Edits to a minibinder against thioredoxin

The target is thioredoxin from Planctomycetota.

Target sequence: MSEENKEVKSMFFSSSHTIEHVTTADFQSRVLQSTKPVLVDFYADWCPPCRMLAPVLQEVAREIDHVEIVKVNVDQEPRLASQYRVSAIPTLILFKDGQPVERITGFLPKQELKQLLAQYE

Starting binder sequence: ERESEDYYYYLYKAFDDLGLEEAAREFIRAINRYGRGQPEAYRREMERFYRRYPEEVRRAEEFIRRELQ

Predicted structure:
């Protein structure tokens, strides 16, 4: 069951629900000017709780469509991280209409994240 | 292995699926020390976690092996 279910979801995910990296250069258009709420994962490659959060975010992206999920590597985009005062990682910031409306630091379970995002349907 | 990229996620999932709520909560608390720029505290808290929850870790690792086959 779990292996078959995972394989099917992977086939559907390869074309439309990949979590894309955002840089300082495209943050305005991809996040601030988006017509959908955007959840931004500020992360680093060396960060164990960030690694734990990555599969949670992929599952959420497959299961909901009303929020876009993107990620920002804080080592590659230090000015963007500084601009949003990211001092702990992972930090999730939900943007709606160009404004940060939710902020979470650290790993959190999938169901808690889905409950938060459901408020913005 | 305990330090592989996916190990921490699978360990957490096993605690959750097995209903080991205290171990799951304490594991999250320990690993989140790293993300707050506290690598020395992280190492101490992870060592303390493995020392305090050895049976839960053993059960979780067994569960992971069965699920990944």
């Amino acid at each position: 069951m779990s292996e078959e279910n995972k394989e099917v979801k992977s086939m559907f995910f390869s074309s439309s629900h990949t979590i894309e990296h955002v840089t300082t250069a495209d943050f305005q258009s991809r996040v601030l000017q988006s017509t959908k709420p955007v959840l931004v994962d500020f992360y680093a490659d060396w960060c164990p709780p960030c690694r734990m959060l990555a599969p949670v975010l992929q599952e959420v992206a497959r299961e909901i469509d009303h929020v876009e999920i993107v990620k920002v590597n804080v080592d590659q985009e230090p000015r963007l991280a500084s601009q949003y005062r990211v001092s702990a990682i992972p930090t999730l910031i939900l943007f709606k209409d160009g404004q940060p409306v939710e902020r979470i630091t650290g790993f959190l379970p999938k169901q808690e994240l889905k409950q938060l995002l459901a408020q913005y349907e | 292995e305990r330090e592989s990229e996916d190990y921490y996620y699978y360990l957490y999932k096993a605690f959750d699926d097995l209903g080991l709520e205290e171990a799951a909560r304490e594991f999250i608390r320990a690993i989140n020390r790293y993300g707050r720029g506290q690598p020395e505290a992280y190492r101490r808290e992870m060592e303390r976690f493995y020392r305090r929850y050895p049976e839960e870790v053993r059960r979780a690792e067994e569960f992971i092996r069965r699920e990944l086959q």

All structures and binding effects described here come from computation, and none has been measured.

The Y12V, E67D variant of the starting binder is predicted to lose much of its affinity. Binder Y12, on helix 1, originally packs against target M52, F107 and P109, whereas E67, on helix 4, has no steady contact. The variant yields no reliable bound structure. Valine is probably too short to cover this nonpolar patch, although the two edits are not tested apart. The starting binder remains the working design.

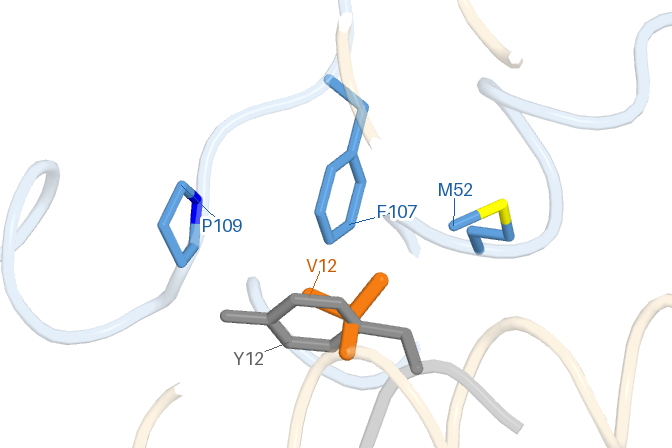
Y12V beside target M52, F107 and P109, with the old side chain in gray, the new one in orange and target residues in blue. These views use one predicted model apiece and draw its polar contacts as dashes; the text follows the consensus of the predictions, so the two can differ.

In the model, combining Y9R, Y10F, G35S and E67L seems to hurt binding severely. Binder Y9 lies against target M52, P55 and V56 and hydrogen bonds to E59, while G35, on helix 2, forms a backbone hydrogen bond with target I89. Y10 and E67 have no steady contacts. The variant cannot be placed with confidence. Arginine may replace the ring's packing poorly, and serine may crowd the close backbone approach.

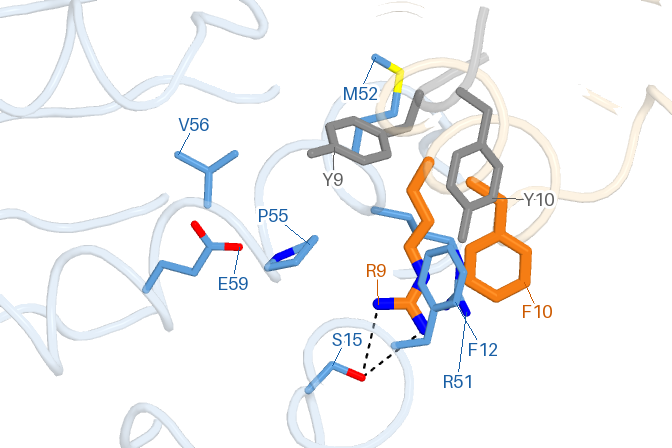
Y9R and Y10F, with target residues including M52, P55, V56 and E59.

Together, I31V, Y34A, E47R and F63L are predicted to destabilize the complex. Binder Y34, on helix 2, hydrogen bonds to the backbone of target W46 and packs against W46, C47, P48 and P49; alanine keeps none of this. The binder shifts, V31 retains target P49 and M52 but loses P48, and Y12 leaves M52. A new salt bridge from binder E5 to target R51 evidently does not compensate. Positions 47 and 63 stay off the interface, making the missing ring a likely cause.

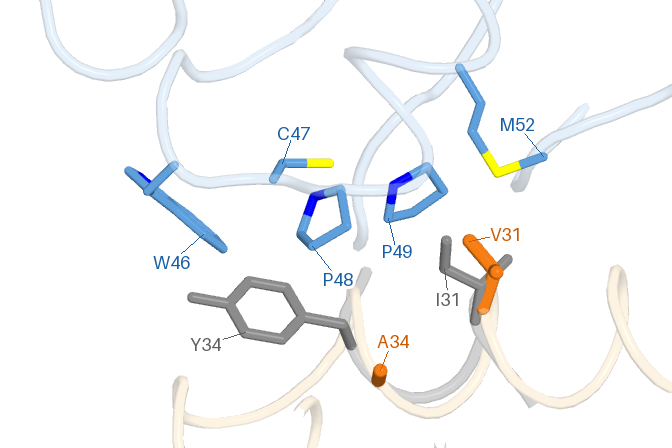
I31V and Y34A with target W46, C47, P48, P49 and M52.

The Y10D, R36A, F63L, E67A variant shows a large computed gain in affinity. Binder positions 10, 63 and 67 have no steady target contact before or after. On helix 2, R36 grazes target A88 and T105, and A36 grazes A88 and I89. Elsewhere, binder D6 begins packing against target R51, and Y34 loses C47. Removing a long, charged side chain may ease the approach to the target loop, but the contacts do not explain a gain this large, and no edit can be credited alone. All four edits enter the working design.

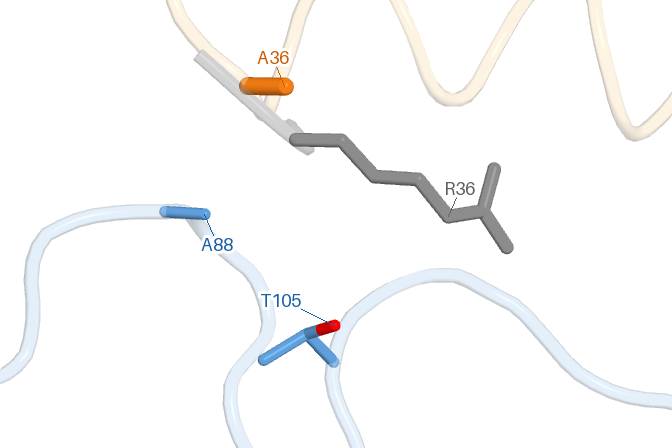
R36A with target A88 and T105.

Pairing Y9K with I31L seems to hurt predicted binding badly. In the working design, Y9 packs on target M52 and P55 and hydrogen bonds to E59, while I31 sits against P48, P49 and M52. No trustworthy complex emerges after the edits. Lysine could pair with E59 but lacks a flat packing face, and leucine branches farther from the backbone than isoleucine, so either could spoil the fit.

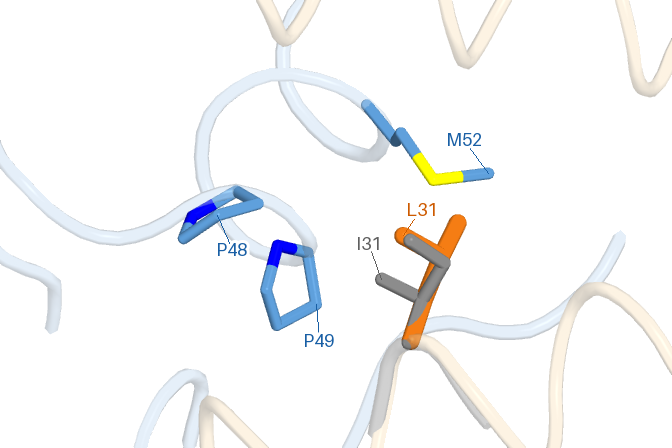
I31L with target P48, P49 and M52, the variant laid onto the earlier design's pose.

E5T with A36L destabilizes the modelled complex. Binder position 5, in the loop before helix 1, has no steady contact as either residue. L36 still brushes target A88 but no longer I89. Binder Y9 picks up target V56 and Y34 picks up P49, so the contacts give no clear account of the decline. The added bulk at position 36 may be unhelpful, and the working design keeps alanine.

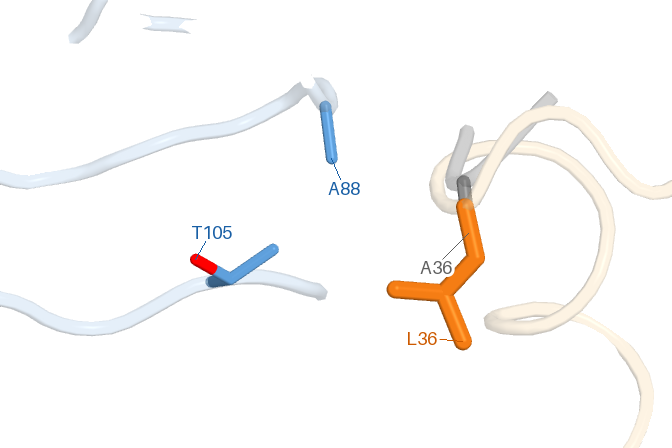
A36L with target A88 and T105.

The Y9S, Y12L, I28L, Y34L variant is expected to lose affinity sharply. It removes the binder rings that cover target M52 and P55 (Y9), M52, F107 and P109 (Y12), and W46 and P48 (Y34). It also reshapes I28, which rests on target F107 and P109 from helix 2. The binding arrangement becomes uncertain. Leucine preserves nonpolar character, but that may be insufficient where a broad ring supplies the fit.

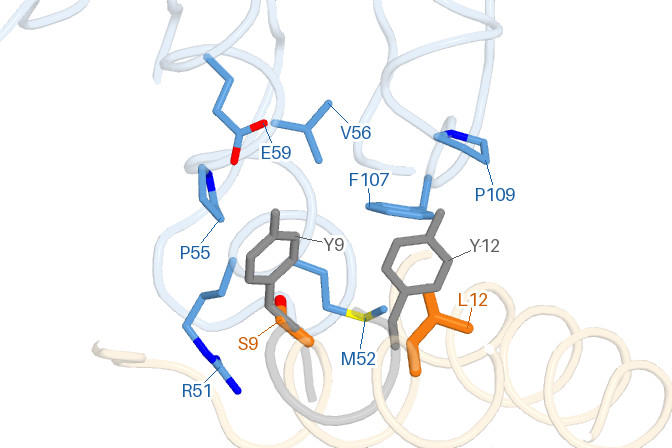
Y12L and Y9S, with target residues including M52, P55, E59, F107 and P109.

Introducing E3F, E5P, I28Y and N32K seems to hurt binding greatly in the prediction. Binder E3 and E5 have no steady contacts, but I28 packs on target F107 and P109, and N32 packs on G106 and F107 and hydrogen bonds to the F107 backbone. No dependable pose remains. Tyrosine may be too large at position 28, and lysine lacks the short amide that suits an exposed target backbone.

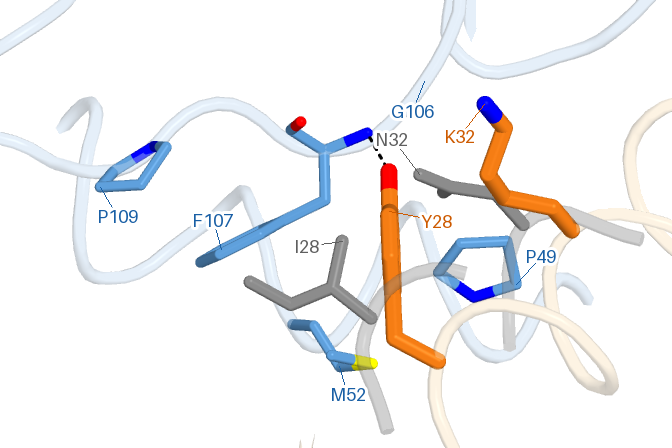
I28Y and N32K with target P49, M52, G106, F107 and P109.

The combination of E3D, D6V, F27V and Y34M is computed to destabilize the complex severely. Beforehand, binder D6 packs against target R51 and forms a salt bridge with it, F27 on helix 2 contacts M52, and Y34 contacts W46 and P48; E3 has no steady partner. The variant has no credible placement. Losing a complementary charge and two aromatic rings could account for this, though their shares are unknown.

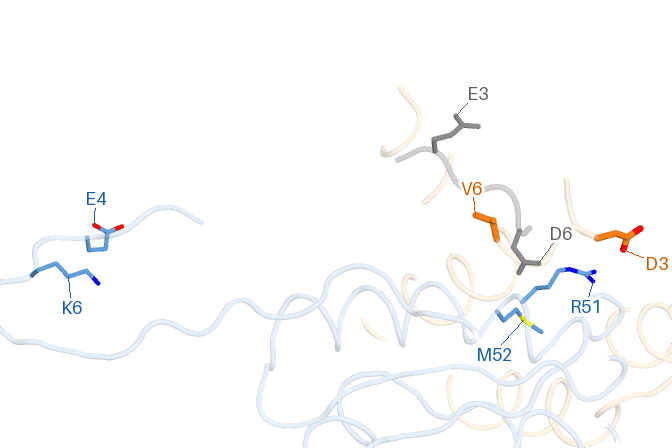
D6V and E3D with target E4, K6, R51 and M52.

The E5Q, D6E variant loses a great deal of predicted affinity. Binder E6 keeps the salt bridge to target R51 but not the packing that D6 provides. Q5 newly packs on target P48 and R51, and Y34 regains C47. These contacts do not explain the size of the loss, but they show that keeping a salt bridge and adding contacts need not preserve the ranking. The working design retains E5 and D6.

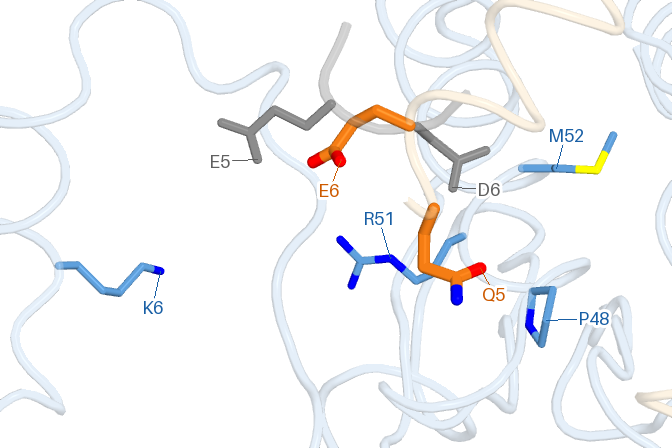
D6E and E5Q with target K6, P48, R51 and M52.

I31V with E47R seems to help binding in the model. Binder V31 packs against target P48, P49 and M52, just as I31 does, and position 47, on helix 3, stays clear of the target. Valine keeps the branched shape with one less carbon and may fit more comfortably, although an indirect effect of the charge reversal is also possible. Both edits appeared in the earlier, poorer variant with Y34A, which strengthens the suspicion that Y34A caused that decline. Both are carried into the working design.

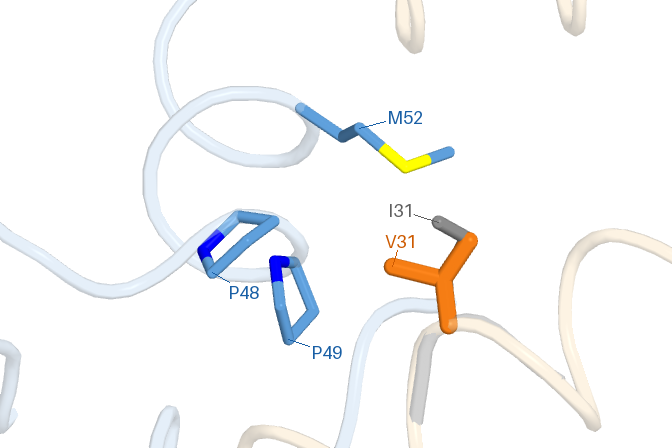
I31V with target P48, P49 and M52.

Y8I, Y9S, I28Q and A36S together strongly destabilize the predicted complex. Binder Y8, on helix 1, normally covers target P48 and M52, next to Y9 on M52 and P55. I28 meets target F107 and P109, while A36 has only marginal contacts. The model finds no convincing way to seat the variant. Removing neighboring rings and putting polar glutamine against a nonpolar patch plausibly undermines the packing.

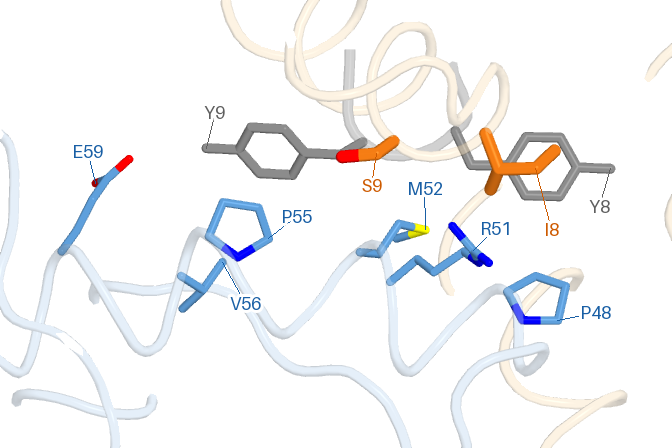
Y9S and Y8I, with target residues including P48, M52, P55 and E59.

The Y7Q, Y34A variant is predicted to lose affinity by a wide margin. Binder position 7 has no steady contact either way, while A34 gives up the packing on target W46 and P48. The binder shifts, separating V31 from P48 and breaking the backbone hydrogen bond between G35 and target I89. Binder A36 now meets W46, and Y42 meets P48 and P49. The Y34 ring therefore appears to help position helix 2.

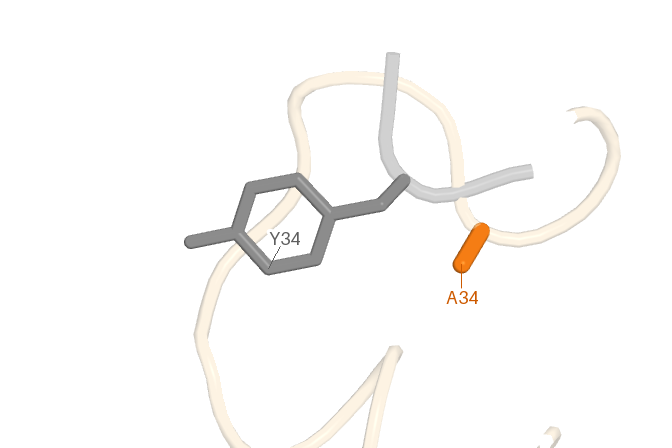
Y34A, with the old binder laid onto the new pose and no target residue close enough to be drawn.

G35V with A36M seems to hurt modelled binding considerably. Binder V35 loses the backbone hydrogen bond to target I89, and M36 packs on I89 instead. In the shifted pose, D6 leaves target R51 and V31 leaves P48, while E5 gains R51 and Y34 gains C47 and P49. Glycine, having no side chain, probably permits a backbone approach that bulkier residues here obstruct.

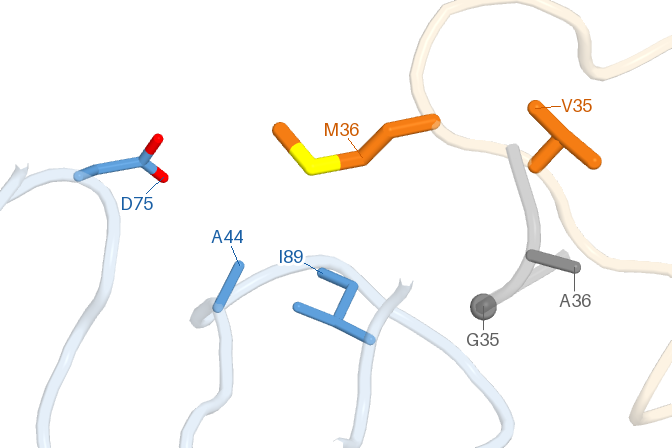
A36M and G35V with target A44, D75 and I89, the old binder laid onto the new pose.

D16E with P39H leaves the computed stability of the complex essentially unchanged. On helix 1, the longer E16 just reaches target P109, where D16 has no steady contact. Binder position 39, on helix 3, remains off the interface. These peripheral edits appear to be tolerated, and neither is carried forward.

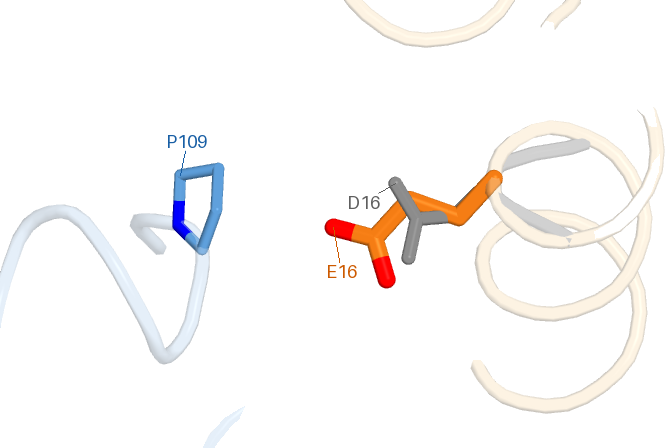
D16E with target P109.

The Y34A, R48E variant suffers a large predicted loss of affinity. Binder position 48, on helix 3, makes no steady contact as either residue, and A34 again loses target W46 and P48. The binder moves, with D6 losing target R51, Y12 losing M52 and V31 losing P48, while E5 takes up R51 and Y42 takes up P48. The recurrence with a different accompanying edit points to the missing tyrosine.

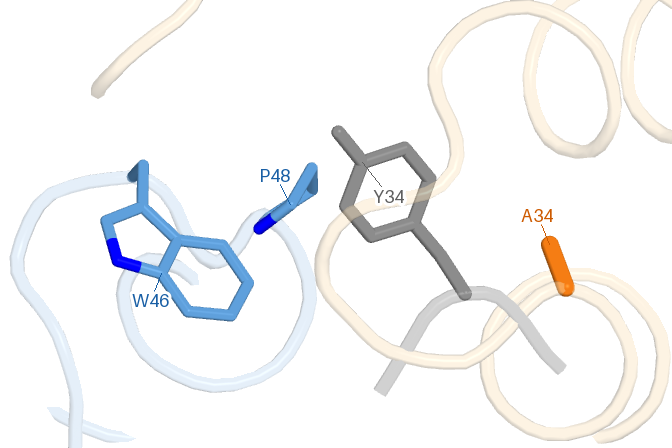
Y34A with target W46 and P48.

D6E with Y34S seems to hurt binding heavily in the computed complex. Binder E6 no longer holds target R51, and S34 has no steady contact, suggesting that a hydroxyl cannot substitute for the ring. As the pose shifts, Y9 loses target M52, V31 loses P48 and G35 loses its hydrogen bond to I89. Binder E5 packs on R51 and forms a salt bridge with it, and Y42 contacts P48, without rescuing the variant.

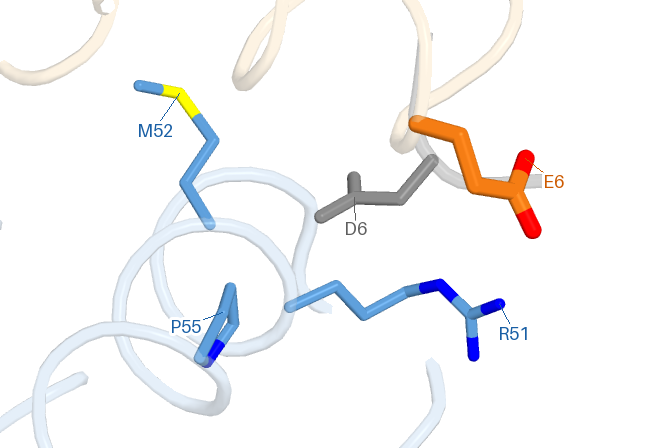
D6E with target R51, M52 and P55.

The best design overall carries Y10D, I31V, R36A, E47R, F63L and E67A. Its interface is modelled with confidence, and its predicted binding is far better than that of the starting binder.

Final binder sequence: ERESEDYYYDLYKAFDDLGLEEAAREFIRAVNRYGAGQPEAYRREMRRFYRRYPEEVRRAEELIRRALQ

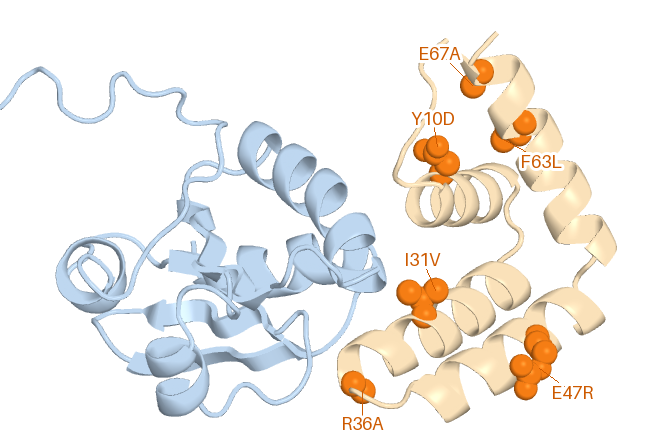
The whole final complex, with the target in pale blue, the binder in pale orange and side chains that differ from the start as orange spheres.

Against this target, the predictions favor aromatic and compact nonpolar side chains around target M52 and the nearby prolines. Binder Y8, Y9, Y12 and F27 surround M52, with Y9 also hydrogen bonding to target E59 and Y12 extending to F107 and P109. Branched residues complete the packing: I28 against target F107 and P109, and V31 against P48, P49 and M52. Binder Y34, on target W46 and P48, has the most repeated support, since every variant replacing it fares worse. At the edges, the predictions favor the amide of binder N32 at the target F107 backbone, glycine at position 35 for the backbone bond to I89, a small residue at 36, and aspartate at 6 beside target R51.

The predictions disfavor shrinking the interface rings, putting polar side chains on the nonpolar patches, and adding bulk at binder positions 35 and 36. New contacts gained through a shifted pose do not make up for those lost. Because every variant combines edits, these preferences for individual positions remain inferences.